Side-chain swaps in an antibody Fv against an archaeal ubiquitin-like protein

The target, a ubiquitin-like domain-containing protein from Archaea: MPFRVKVRNAESGSTVDMELEQENTVEEIIEGAAGYWEKDAGAYVIRRGKKLLRGQQTVSEAGIQNNDELELIPDPEGGFSGPPY

The starting antibody Fv: VH: EVQLVQSGAEVKKPGSSVKVSCKASGGTFRKQFISWVRQAPGQGLEWMGVIVALFNLINYAQKFQGRVTITADESTSTAYMELSSLRSEDTAVYYCARGKDMSSQRLYWGQGTLVTVSS VL: NFMLTQPHSVSESPGKTVTISCTRSSGSITDGYVQWYQQRPGSAPTTVIYENSKRPSGVPDRFSGSIDSSSNSASLTISGLKTEDEADYYCQSKDGISGSVVFGGGTKLTVL

The site spans a target strand around V16 to L20, a helix from about E28 to W37, and neighboring loop residues such as E38. It mixes hydrophobic surface with several acidic side chains. Binder residues are marked HC for the heavy chain or LC for the light chain, and unmarked residues belong to the target. Numbering runs sequentially along each chain.

All structures and binding changes here come from computer prediction, not from laboratory measurement. Each step makes one or more swaps in the template, the best design so far, and is compared with it.

Step 1. What does HC M102Q do in CDR-H3?

Result: It is strongly disfavored by the calculation. The methionine lies against E31 and G32 on the target helix, whereas the glutamine variant cannot be placed reliably on the target. Glycine leaves the helix surface exposed, and a polar amide is probably a poor cover for it.

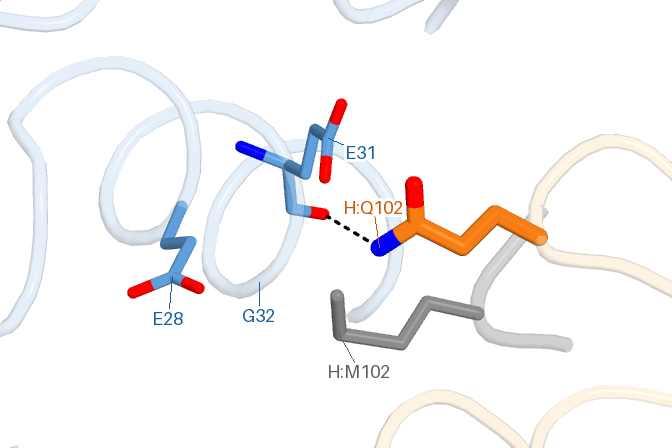
HC M102Q near target E28, E31 and G32, with the old side chain in gray, the new one in orange and target residues in blue. Only one of the repeated predictions is pictured each time, with dashes for its possible hydrogen bonds; the text follows the consensus of the predictions, so the two can differ.

Step 2. How does HC F33H/F55R fare?

Result: The variant is predicted to bind far more weakly. In the template, HC F33 covers G35 and Y36, while HC F55 sits between strand and helix among M18, L20 and I29 and makes a backbone hydrogen bond with E19. No dependable arrangement emerges after the swaps. Putting polar groups on these hydrophobic surfaces is a likely cause, though the two effects cannot be separated.

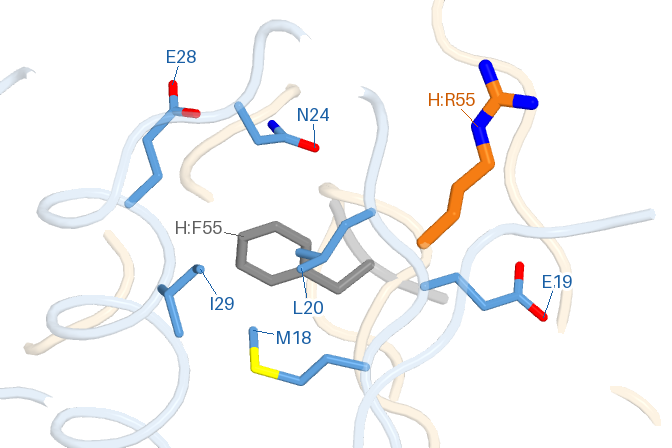
HC F55R with target M18, E19, L20, N24, E28 and I29.

Step 3. What comes of LC G96L in CDR-L3?

Result: The calculation strongly favors it, and it enters the template. Glycine only grazes N9, S12 and W37. Leucine rests against W37 and E38 and adds a backbone hydrogen bond to W37. Some packing is lost elsewhere: HC F55 with N24, HC N59 with Y36, and LC K94 with E38. A hydrophobic contact at the end of the helix appears to outweigh those losses.

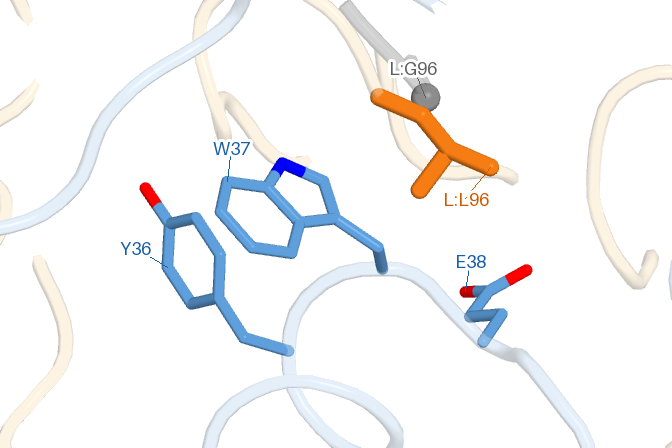
LC G96L with target Y36, W37 and E38.

Step 4. What happens with HC I34L/M102F?

Result: This pair is predicted to bind more tightly, and both swaps are carried forward. HC position 34 has no lasting contact with the target in either form. HC F102 lies over E31 and G32 as the methionine did. A flat ring may fit the helix face better, but an indirect contribution from HC L34 cannot be excluded.

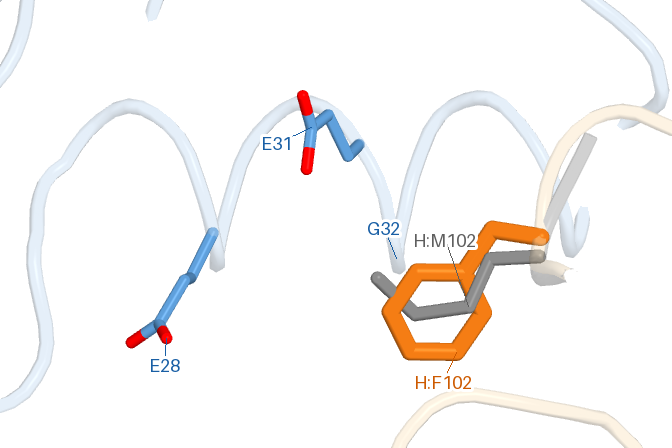
HC M102F with target E28, E31 and G32.

Step 5. How does LC L96P compare with the template?

Result: Predicted binding is much weaker, so leucine stays. Proline merely brushes W37, giving up the backbone hydrogen bond and the packing against W37 and E38. HC K31 also parts from E28, and HC Q105 from E38, although HC N59 and LC K94 regain their earlier packing. Proline restricts the backbone and has no amide hydrogen, which may keep the loop from seating properly.

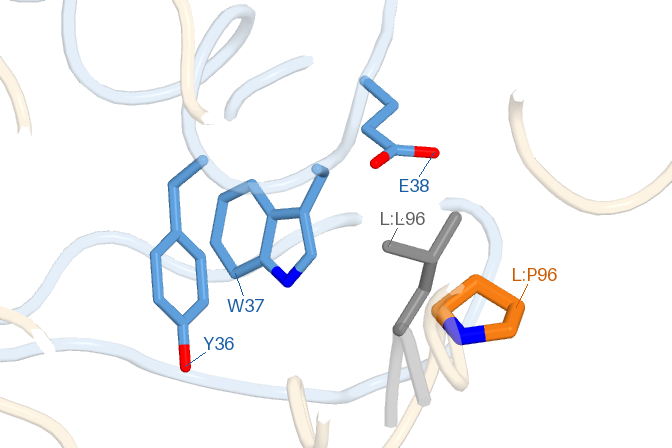
LC L96P beside target Y36, W37 and E38.

Step 6. What is the effect of HC T28N/Q32S in CDR-H1?

Result: The pair is favored by the calculation and joins the template. Neither position holds a consistent target contact before or after. Their neighbor HC K31, already paired with E28, gains a salt bridge to E31. The swaps may adjust how the loop presents that lysine, though neither can be credited alone.

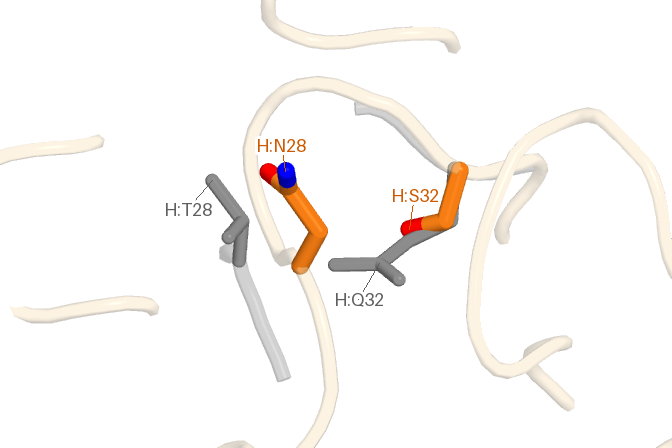
HC T28N/Q32S, with no target residue near enough to be drawn.

Step 7. What about HC R106E/LC G32M?

Result: Predicted binding is about the same, and the template is kept. HC position 106 stays off the target. LC M32 reaches W37 and E38, where glycine only skimmed E38. Meanwhile LC L96 leaves those residues for S12 and S14, and LC I97 picks up S12. The methionine seems to take over the leucine's patch, which could explain the lack of a net gain.

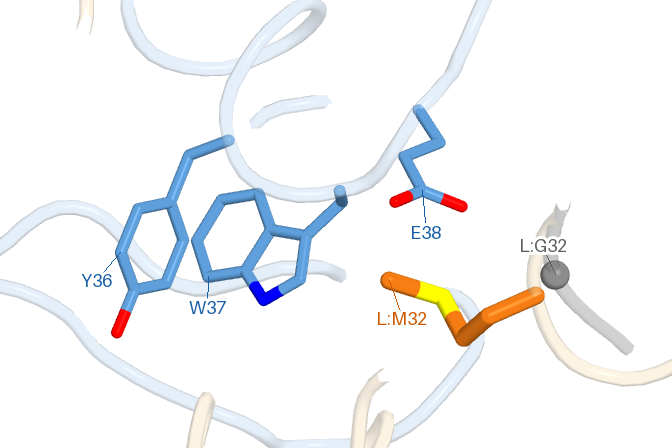
LC G32M with target Y36, W37 and E38.

Step 8. How does the calculation treat HC L54K/LC L96K?

Result: It strongly disfavors the pair. HC K54 keeps the leucine's contact with E28 and adds a salt bridge to it, but LC K96 loses the packing and hydrogen bond at W37. The HC K31 bridge to E31 and the HC F55 contact with I29 also go. Losing LC L96 is a plausible cause, given step 5, and the new charge pair does not rescue the variant.

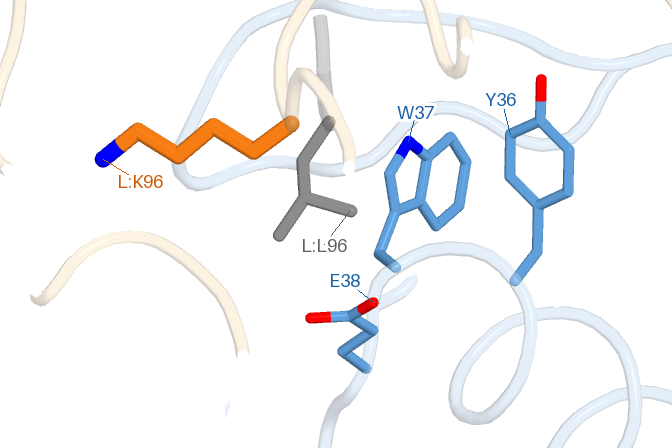
LC L96K near target Y36, W37 and E38.

Step 9. What follows from HC K31R/K100I?

Result: The calculation is essentially indifferent, and neither swap is kept. HC R31 bridges to E28 and E31 as lysine does, though without the packing against E28. HC position 100 makes no regular target contact either way. Either positive side chain seems able to serve this acidic patch.

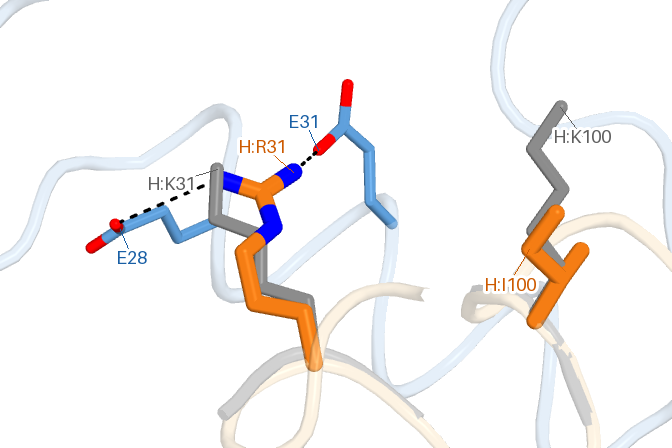
HC K31R/K100I with target E28 and E31.

Step 10. How does HC F102T/LC S98K turn out?

Result: It is predicted to bind much more weakly. HC T102 hardly reaches E31, G32 and G35, leaving open the surface that phenylalanine covered. LC position 98 remains at the fringe of Y36. The lost cover on the helix is the likelier explanation, although the lysine is not tested separately.

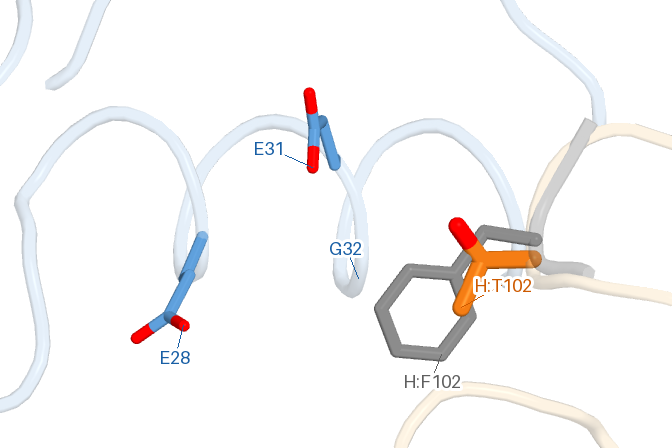
HC F102T beside target E28, E31 and G32.

Step 11. What does LC Y33S/K94Q do?

Result: The pair is heavily disfavored by the calculation. LC S33 keeps the backbone hydrogen bond to E38 and trades the ring's packing for a further hydrogen bond. LC Q94 still bonds to the backbone of Y36. Across the interface, HC K31 loses its hold on E28 and E31. A smaller side chain and the removal of a positive charge near E38 may together shift how the Fv sits.

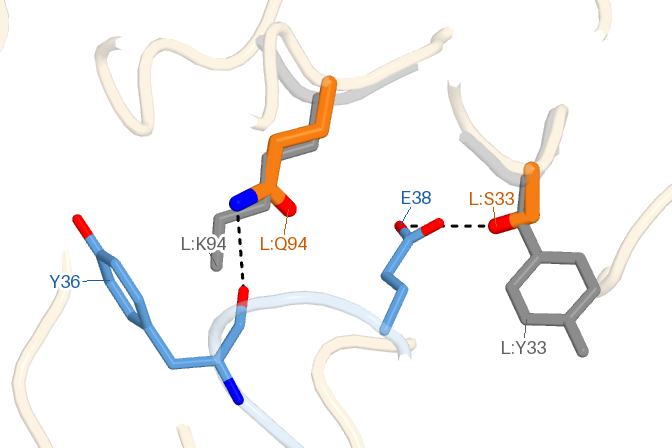
LC Y33S/K94Q with target Y36 and E38.

Step 12. Where does HC F102Y/LC G99P rank?

Result: Far below the template, with much weaker predicted binding. HC Y102 still covers E31 and G32, and LC P99 presses on Y36, which glycine scarcely met. HC K31 loses E31, and HC F55 loses I29. These modest contact changes do not readily explain so large a drop. An awkwardly placed hydroxyl or a constrained CDR-L3 backbone could be responsible.

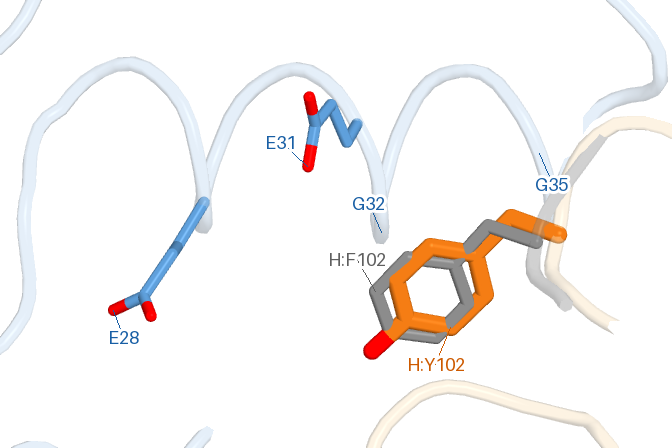
HC F102Y with target E28, E31, G32 and G35.

Step 13. What happens with HC F33I/F102K?

Result: The calculation strongly disfavors this variant. HC I33 no longer holds G35 or Y36. HC K102 forms a salt bridge with E31 but uncovers G32, while HC K31 loses its own bridge to E31. Neither HC K31 nor HC L54 still packs against E28. The helix appears to need nonpolar cover more than another charge partner, though either swap could drive the loss.

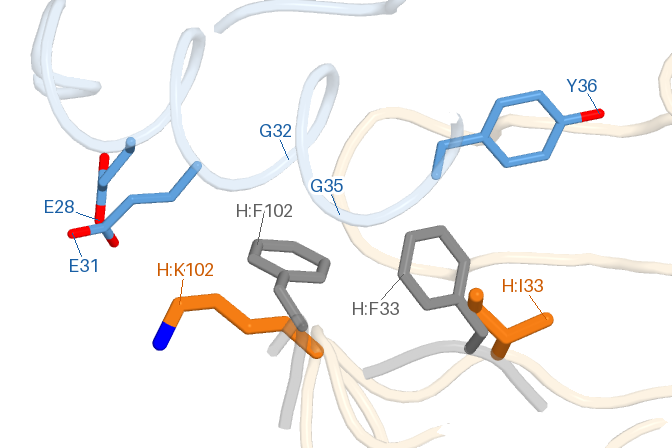
HC F33I/F102K with target E28, E31, G32, G35 and Y36.

Step 14. How does HC F55K/LC G99K fare?

Result: Binding is predicted to be far weaker. The template's HC F55 nestles among M18, L20, E28 and I29, and LC G99 lies at the edge of Y36. The variant's placement is too uncertain for new contacts to be read. As in step 2, a charge in the largely hydrophobic pocket is a reasonable suspect, but both steps include a second swap.

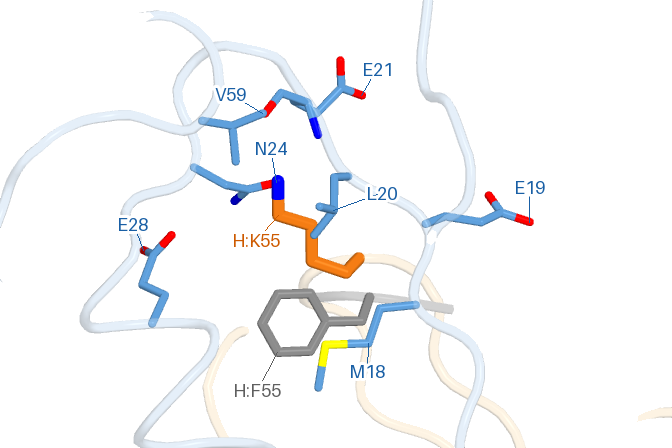
HC F55K overlaid on the template's pose, with target residues including M18, E19, L20, N24 and E28.

Step 15. What is the effect of LC Y33Q in CDR-L1?

Result: Predicted binding is essentially unchanged, and tyrosine stays. Glutamine keeps the backbone hydrogen bond to E38 but not the side-chain packing. The ring therefore seems dispensable, which suggests that the drop in step 11 comes from serine in particular, from LC K94Q, or from their combination.

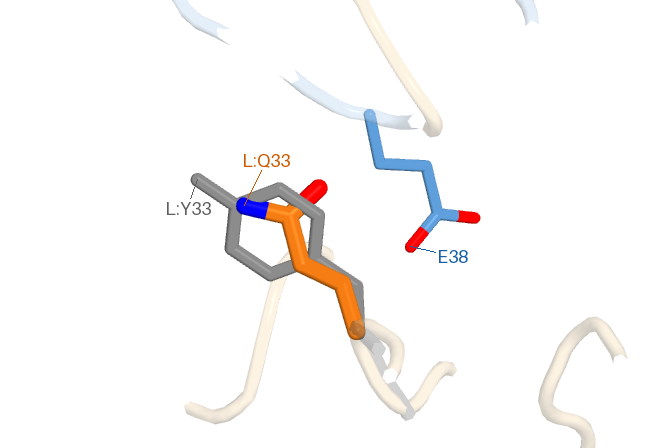
LC Y33Q with target E38.

Step 16. What comes of LC L96N/S98F?

Result: The pair is disfavored by the calculation. LC N96 keeps the backbone hydrogen bond and packing with W37 but lets go of E38, which LC K94 now touches. LC F98 finds no stable partner on the target, and HC K31 loses its bridge to E31. Holding on to W37 may be why this drop is smaller than those in the variants with proline or lysine at LC position 96.

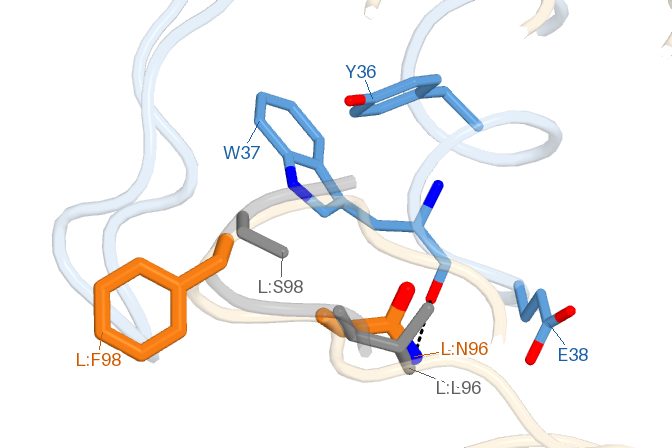
LC L96N/S98F with target Y36, W37 and E38.

Step 17. How does HC F33L/LC S98Y compare?

Result: It comes out level in the calculation, so the template stands. HC L33 keeps Y36 but not G35, and LC Y98 does not settle against the target. LC K94 gains packing with Y36, while HC K31 loses E31. Leucine seems an adequate cover for Y36 in this setting, and the E31 bridge is apparently not essential.

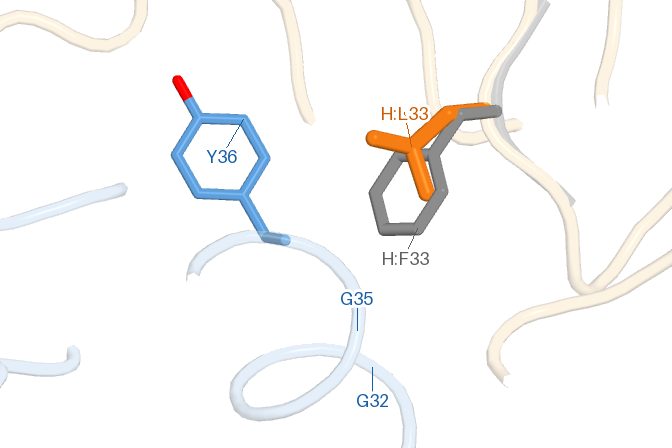
HC F33L with target G32, G35 and Y36.

Step 18. What does LC Y33F do?

Result: It is neither favored nor disfavored by the calculation, and it is not adopted. Phenylalanine preserves both the backbone hydrogen bond and the packing with E38, and LC L96 adds a backbone hydrogen bond to S14. The tyrosine hydroxyl appears to contribute little.

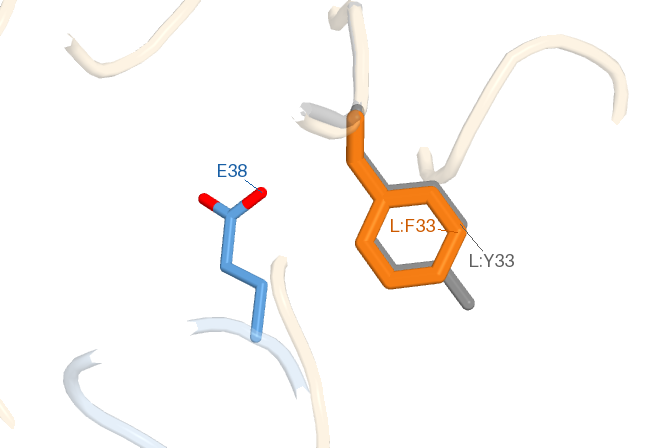
LC Y33F beside target E38.

The best design overall is the template left by step 6, carrying HC T28N/Q32S/I34L/M102F and LC G96L. It is predicted to bind far more tightly than the start, and its interface is modelled with confidence.

Its sequence: VH: EVQLVQSGAEVKKPGSSVKVSCKASGGNFRKSFLSWVRQAPGQGLEWMGVIVALFNLINYAQKFQGRVTITADESTSTAYMELSSLRSEDTAVYYCARGKDFSSQRLYWGQGTLVTVSS VL: NFMLTQPHSVSESPGKTVTISCTRSSGSITDGYVQWYQQRPGSAPTTVIYENSKRPSGVPDRFSGSIDSSSNSASLTISGLKTEDEADYYCQSKDLISGSVVFGGGTKLTVL

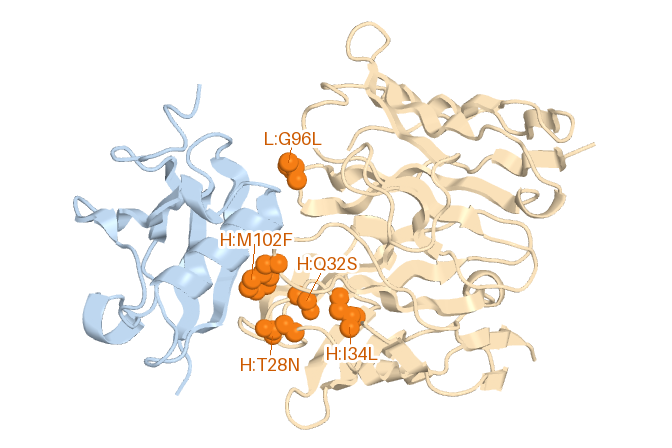
The whole final complex, with the target in pale blue, the binder in pale orange and the side chains that differ from the start as orange spheres.

What does this target want from a binder?

The predictions favor hydrophobic side chains at three places. HC position 102 covers the helix at E31 and G32, with phenylalanine in the best design and methionine far ahead of glutamine. LC position 96 does best with leucine against W37 and E38. HC F55 fills the pocket lined by M18, L20 and I29, although the evidence there comes only from paired swaps.

Around these, the favored designs keep lysine or arginine at HC position 31 facing E28 and E31, and phenylalanine or leucine at HC position 33 against Y36. They also retain LC K94 at the Y36 backbone. LC position 33 bonds to E38 through the backbone and accepts tyrosine, phenylalanine or glutamine. Residues off the interface can matter too, as HC N28 and HC S32 do together.

The predictions argue against polar or charged replacements at the three hydrophobic positions, and against glycine or proline at LC position 96. Although the site is acidic, the variants that gain a salt bridge while giving up hydrophobic packing are predicted to bind much more weakly.